Tuning a minibinder against archaeal SRP19

The target is the archaeal signal recognition particle 19 kDa protein: MKKRIGKIIYPIYLDSKVSRSRGRRVPISLAAPNLRLDELINALAALDLKYNVEANSSHPASVYHSKGRVIVEYPGKKNELLKLIAKKVRELRAKRGKGS

The starting binder is a 71-residue miniprotein: WFDSLMRLISYSDDSELYAAEANRLRRELDEAIERGDERAIREKTEDLEMVREFAEDDYREAMAAELAANQ

Computed backbone of the complex, before any changes:
């Protein structure tokens, strides 16, 4: 029987517009405003991590935010994964801001 | 308390980001306490605890790397 071994990551975990009580899981200084699911996916791909997307699964507090989640195959700690994703999102956003 | 947090932060590669956030949260927490704003006190305390959690993880990773390098 297959057990789920991945880390579940919601976009709301990394959103600086979200309070800790509403679901943010990183310090605001690492987070990014209004993080979208596609940005989360792009960051995972850029990190060369294996993941599965569950577009219909939403965090309970995310009624007014981006829907969906990813299941990431990551052997380390979840906070380490969150930090890697958060920093990659900021890097990718900076590149897109320069592209115009 | 706060001094121990700041020392812990100093071990992190992200120490500048964490220190700025911790200093801001300390000021906001002190203001919330002065005005008796229990919701703000809880929220700022939770945010400080999150910074400590990430700094603790960074410290443990640094210590593990030092031990591995010395093997």
């Amino acid at each position: 029987m297959k057990k789920r071994i991945g880390k579940i990551i919601y976009p709301i975990y990394l959103d600086s517009k979200v309070s800790r009580s509403r679901g943010r899981r990183v310090p605001i200084s690492l987070a990014a405003p209004n993080l979208r699911l596609d940005e989360l996916i792009n960051a995972l791909a850029a990190l060369d991590l294996k993941y599965n997307v569950e577009a219909n699964s939403s965090h309970p507090a995310s009624v007014y935010h981006s829907k969906g989640r990813v299941i990431v195959e990551y052997p380390g700690k979840k906070n380490e994964l969150l930090k890697l994703i958060a920093k990659k999102v900021r890097e990718l956003r900076a590149k897109r801001g320069k592209g115009s | 308390w706060f001094d121990s947090l700041m020392r812990l932060i100093s071990y992190s590669d992200d120490s500048e980001l964490y220190a700025a956030e911790a200093n801001r949260l300390r000021r906001e927490l002190d203001e919330a306490i002065e005005r008796g704003d229990e919701r703000a006190i809880r929220e700022k305390t939770e945010d400080l605890e999150m910074v400590r959690e990430f700094a603790e993880d960074d410290y443990r990773e640094a210590m593990a790397a030092e031990l591995a390098a010395n093997q």

Every structure and outcome here is computed rather than measured, with each swap judged by how a structure prediction model scores the interface.

Our first design makes two swaps in the binder, E21→A and E46→D, and the pair is predicted to be harmful. In the parent sequence, E21 on helix 2 lies against the target's P27, I28 and S29, hydrogen-bonding to the backbone of the last two and to the serine side chain. E46 only grazes target R20 and S21. The model now finds no convincing arrangement for the complex. Alanine cannot make those bonds, so I suspect position 21, although the swaps are not separated.

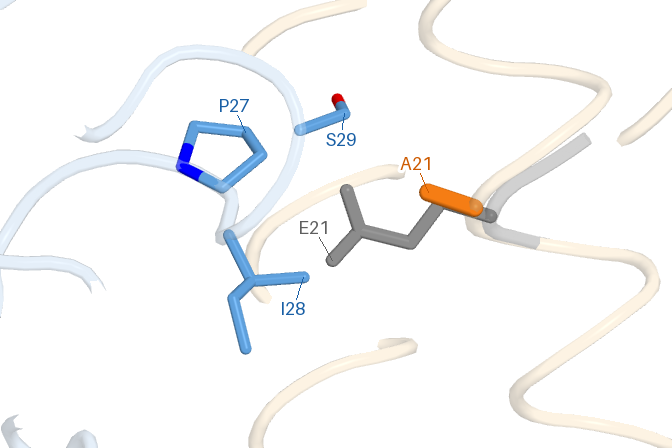
E21→A beside target P27, I28 and S29, with the old side chain in gray, the new one in orange and the target's residues in blue. Throughout, dashed lines are the polar contacts of just the one model drawn; the text follows the consensus of the predictions, so the two can differ.

Design 2 combines M50→T and E61→K, both on helix 3, and is superior by the score. Threonine keeps methionine's packing against target R20, V26 and P27, gives up R25, and adds a hydrogen bond to R20. The binder's E46 also settles against that arginine. At 61, a glutamate uncomfortably near the target's E80 becomes a lysine that forms a salt bridge with it. Either change could help, and both go into the parent sequence.

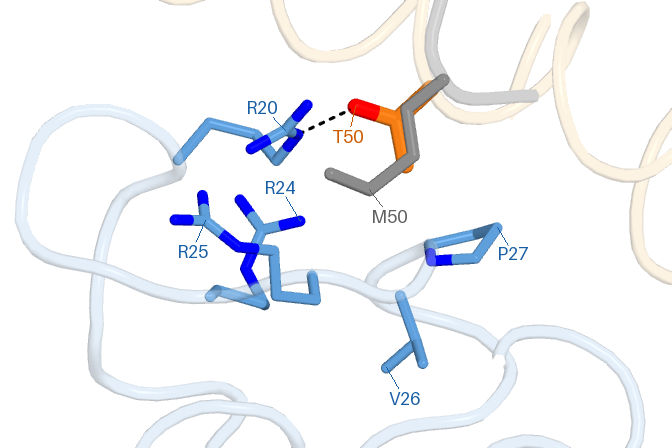
M50→T with target R20, R24, R25, V26 and P27.

Design 3 tries E21→K alone. It is predicted to be very harmful, and the binder has no reliable placement. Glutamate can accept hydrogen bonds from the backbone at target I28 and S29, whereas lysine's amine can only donate them. It also brings positive charge to an already basic surface.

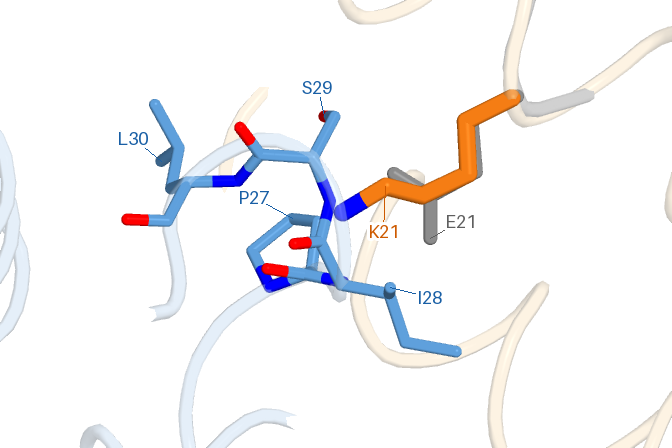
E21→K laid onto the parent's pose, near target P27, I28, S29 and L30.

Design 4 pairs E21→A with E53→R and comes out far inferior by the score. No dependable complex emerges. Alanine again removes the bonds to target I28 and S29, while arginine replaces a glutamate that hydrogen-bonded to target N79. We cannot divide the blame between them.

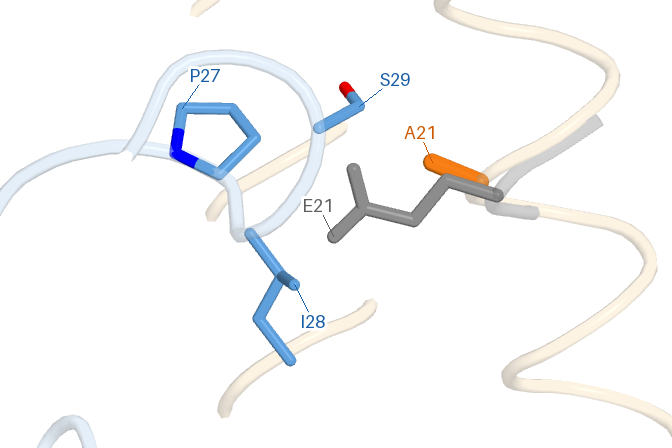
E21→A laid onto the parent's pose, near target P27, I28 and S29.

In design 5 the swap is F54→K, and the prediction is that it does great harm. This phenylalanine on helix 3 rests on target R25, V26, P27, L30 and N79, spanning a loop and neighbouring helices. With lysine, the model cannot place the binder with confidence. A flexible, charged chain is probably a poor substitute for a broad, nonpolar ring.

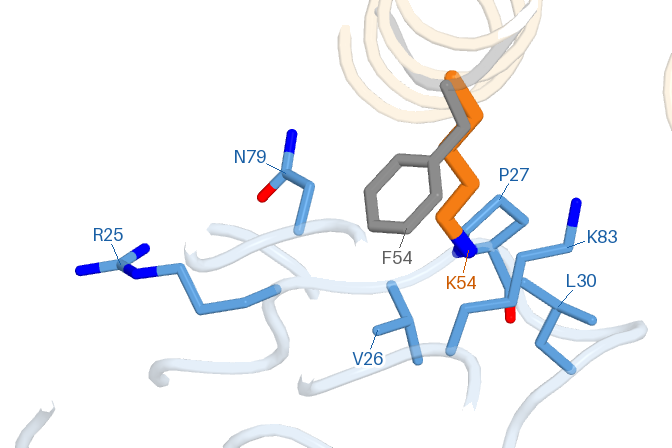
F54→K laid onto the parent's pose, among target R25, V26, P27, L30, N79 and K83.

One helical turn along, design 6 makes D57→K, which is far inferior by the score. The aspartate had a salt bridge to target K77 and a hydrogen bond to N79. The variant has no trustworthy docking to inspect, but repulsion between the new lysine and K77 is a reasonable guess.

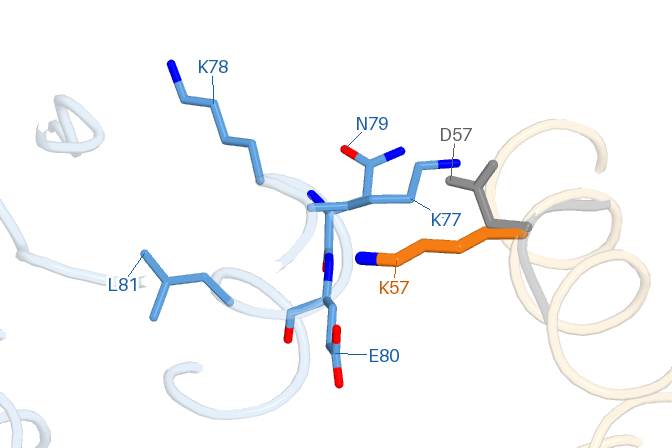
D57→K laid onto the parent's pose, beside target K77, N79 and E80.

Design 7 brings together D14→N and E21→K, a combination predicted to be severely harmful. The binder's loop residue D14 pairs with target K83 and K87, and asparagine lacks the charge to do so. The placement is again uncertain. Since E21→K does such damage alone, we learn little about position 14.

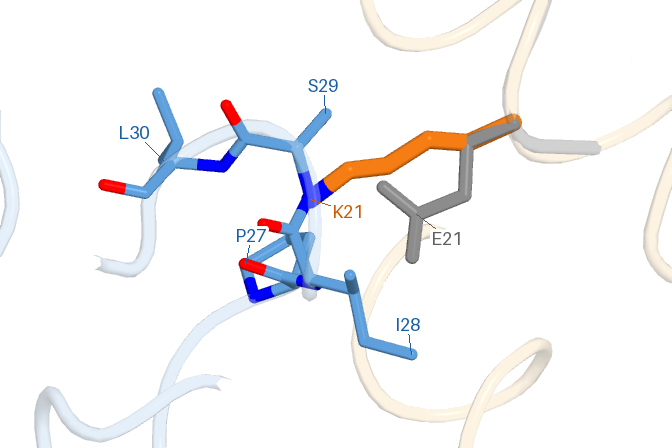
E21→K laid onto the parent's pose, with target P27, I28, S29 and L30.

For design 8 we have F54→L and D57→E, and the result is inferior by the score. Here the binder docks differently. L54 touches only target S29 and L30, while E57 pairs with K87 in place of the aspartate's K77 and N79. Both swaps look conservative, yet a smaller hydrophobe and a longer acid together seem unable to hold the original alignment.

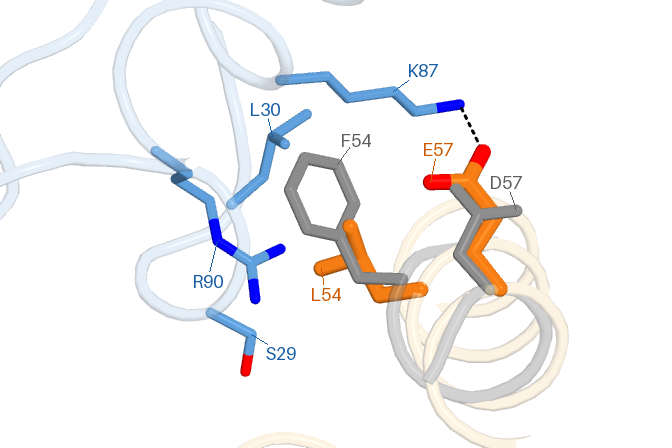
F54→L and D57→E with the old binder laid onto the new pose, beside target S29, L30, K87 and R90.

Design 9 makes D14→E, which is predicted to be helpful. Aspartate formed salt bridges with target K83 and K87. Glutamate, one carbon longer, packs against L30, K83 and K87 and forms its bridges with K87 and R90. Meanwhile the binder's neighbouring D13 picks up both lysines. The extra reach apparently lets two acids share this basic patch, and E14 joins the parent sequence.

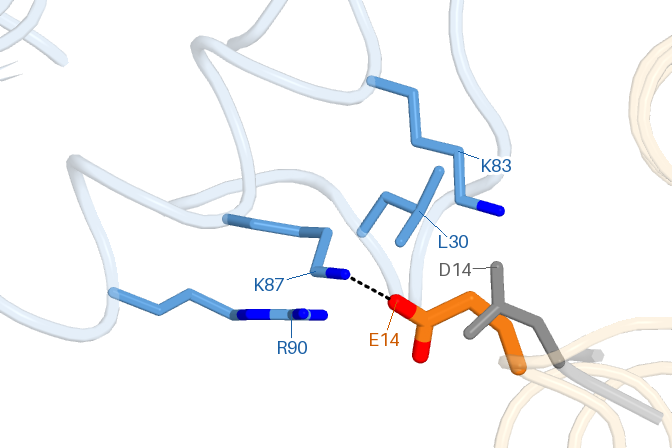
D14→E with target L30, K83, K87 and R90.

Design 10, with E14→K and E53→H, is far inferior by the score and yields no credible complex. By now E53 merely brushes target R20 and N79, whereas E14 is well engaged with K87 and R90. Reversing the charge there is the likelier culprit, though histidine may contribute.

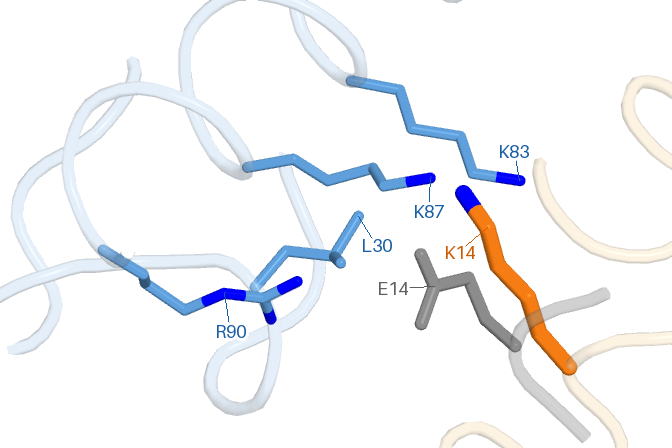
E14→K laid onto the parent's pose, facing target L30, K83, K87 and R90.

Next door, design 11 tests D13→Y, and harm is predicted. The salt bridges to target K83 and K87 disappear, and tyrosine finds no lasting contact to replace them. The binder's E14 also slips off target L30. This loop position seems to profit more from charge than from bulk.

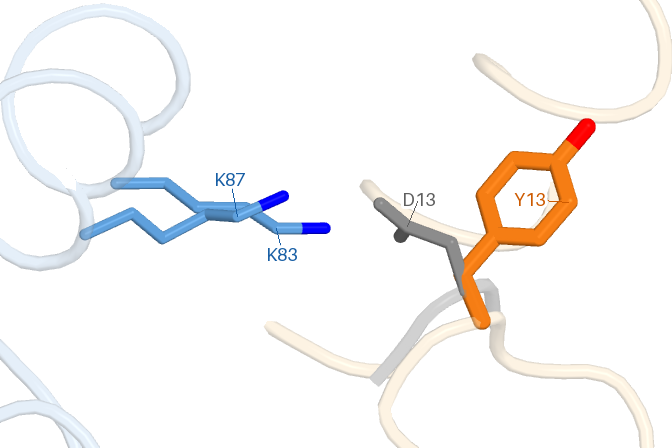
D13→Y near target K83 and K87.

Design 12 introduces F54→N. By the score it is far inferior to the parent sequence, where the ring now touches target K83 as well as R25, V26, P27, L30 and N79. The model settles on no clear docking. Asparagine is neutral, so the trouble at 54 probably goes beyond lysine's charge to the loss of nonpolar surface.

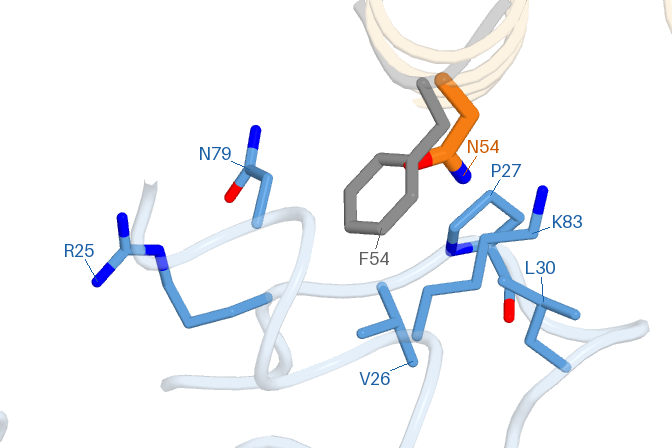
F54→N laid onto the parent's pose, among target R25, V26, P27, L30, N79 and K83.

On helix 2, design 13 swaps Y18→L, and this is predicted to be helpful. Tyrosine packed only against target L30. Leucine reaches both P27 and L30, and the binder's L17 comes onto L30 too. There are costs, as E14 loses target K87 and F54 loses L30. The smaller side chain seems to let helix 2 sit more snugly on this hydrophobic patch, and we carry L18 forward.

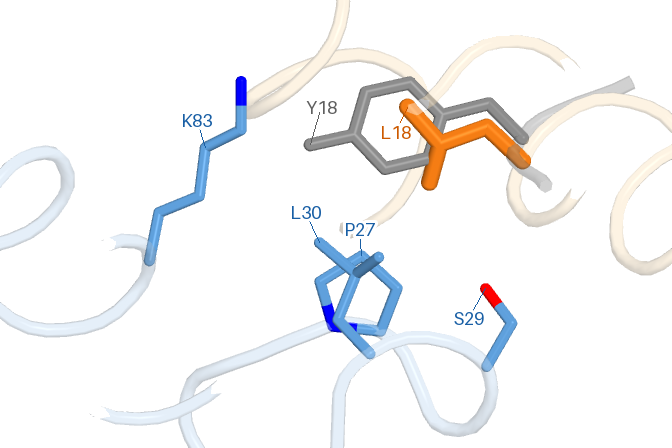
Y18→L with target P27, S29, L30 and K83.

Design 14 contains D13→E and E21→L, together predicted to be very harmful. No well-defined complex remains. Position 13 keeps the charge that paired with target K83, but leucine at 21 cannot hydrogen-bond to I28 or S29. I would suspect the leucine, given that alanine and lysine also lack an acceptor, but neither swap is tested alone.

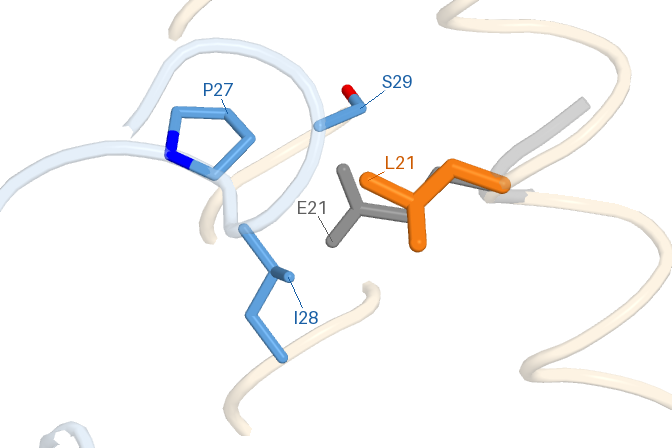
E21→L laid onto the parent's pose, near target P27, I28 and S29.

Design 15, the single swap D58→S on helix 3, is inferior by the score. Aspartate both packed against target K83 and formed a salt bridge with it. Serine manages only a hydrogen bond, and the binder's E14 loses its packing on the same lysine. A neutral partner appears to serve K83 less well than a charged one.

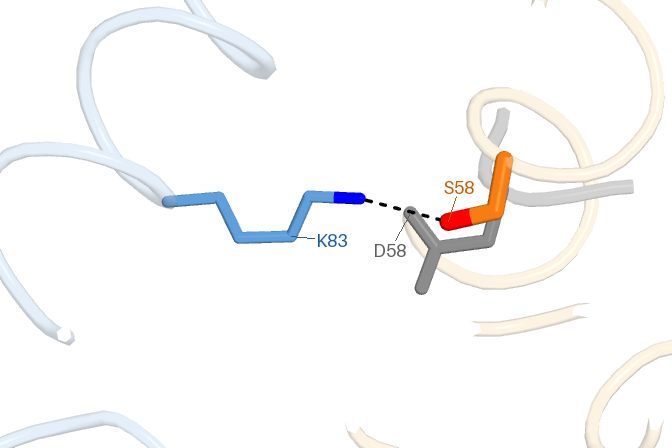
D58→S beside target K83.

In design 16, D13→N comes with V51→T, and the pair is predicted to be highly harmful. The salt bridge from 13 to target K83 becomes a hydrogen bond. Valine packed on target P27, and the more polar threonine hardly reaches it. Both changes plausibly weaken the interface, though such modest shifts do not fully explain so large a drop.

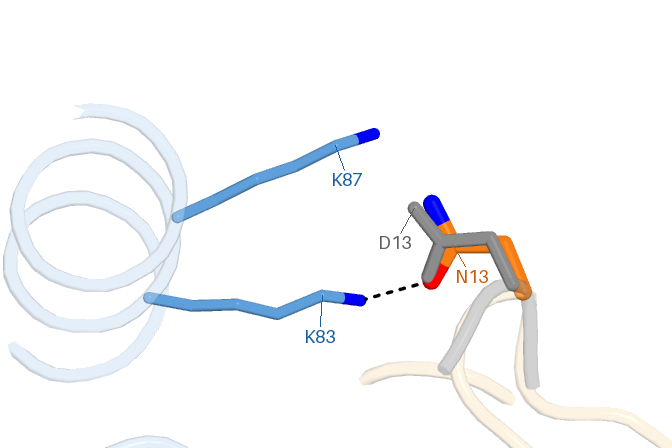
D13→N near target K83 and K87.

Design 17 turns two acids into amides, E46→Q and D47→N, and ends up far inferior by the score. E46 lay against target R20, and D47 formed a salt bridge with R24. With both neutralized, the model cannot position the binder reliably. This arginine-rich stretch seems to want negative charge, though we cannot say which acid matters more.

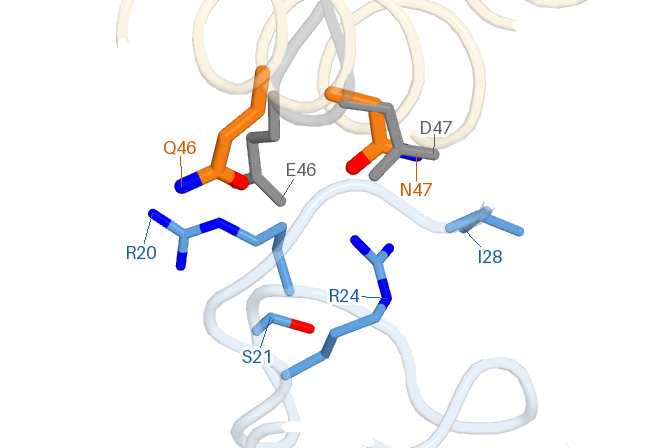
D47→N and E46→Q laid onto the parent's pose, with target R20, S21, R24 and I28.

Design 18 has F54→W and D58→V, and the predicted harm is large. The docking becomes uncertain. Tryptophan may be too bulky for phenylalanine's place among target R25, V26, P27, N79 and K83. But valine also removes the salt bridge to K83, which serine suggested is useful, so tryptophan's own effect stays unknown.

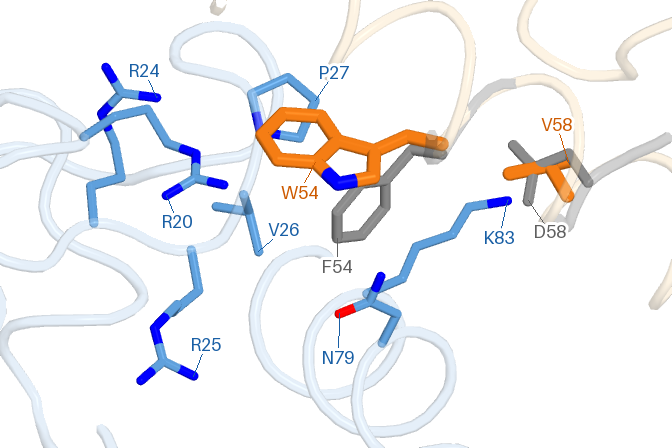
F54→W and D58→V laid onto the parent's pose, with target R25, V26, P27, N79 and K83.

Design 19 makes D57→M and E66→L and is superior by the score. In the current parent sequence, D57 has only a faint touch on target K77 and N79. Methionine packs against N79, E80 and K83, presumably gaining contact without lysine's repulsion. Position 66 has no consistent target contact before or after. That points toward methionine, though an indirect effect of leucine is possible. Both swaps are kept.

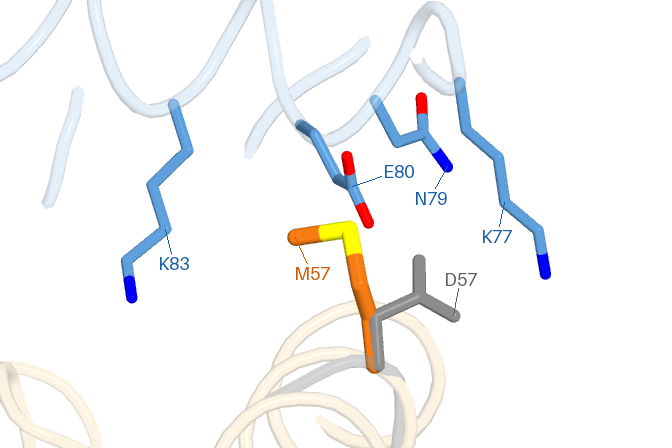
D57→M with target K77, N79, E80 and K83.

That design is the best overall, far superior to the start by the score and with a confidently predicted interface. It carries D14→E, Y18→L, M50→T, D57→M, E61→K and E66→L.

Its sequence is: WFDSLMRLISYSDESELLAAEANRLRRELDEAIERGDERAIREKTEDLETVREFAEMDYRKAMAALLAANQ

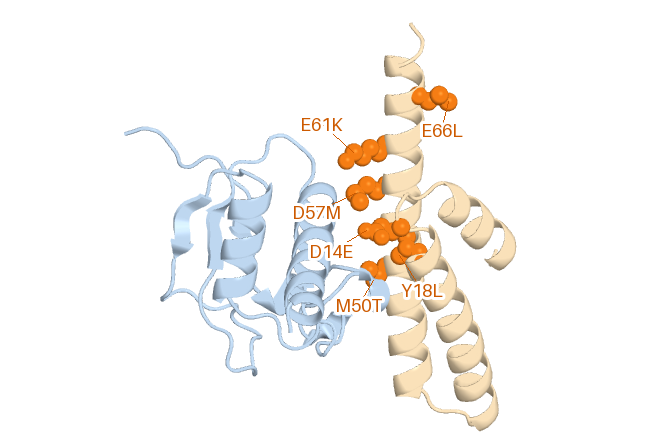
The whole final complex, with the target in pale blue, the binder in pale orange and the side chains that differ from the start as orange spheres.

So what does this target want? The predictions favor a nonpolar centre on its V26, P27 and L30, built from the binder's F54, L18, L17 and V51. They also favor glutamate at binder position 21, accepting hydrogen bonds from target I28 and S29. Every design that replaces E21 or F54 fares worse.

Around that centre, they favor acids facing the target's basic residues: D13 and D58 for its K83, D13 for K87, the longer E14 for R90, and E46 and D47 for R20 and R24. A small hydrogen-bonding T50 and an uncharged, flexible M57 also appear to suit, though each arrived with another swap. So did K61, whose bridge to target E80 is not among the final contacts.

The predictions argue against lysine at 21, 54 or 57, and probably at 14. They likewise discourage small or polar substitutes for F54, and neutralizing acids that hold a salt bridge to the target.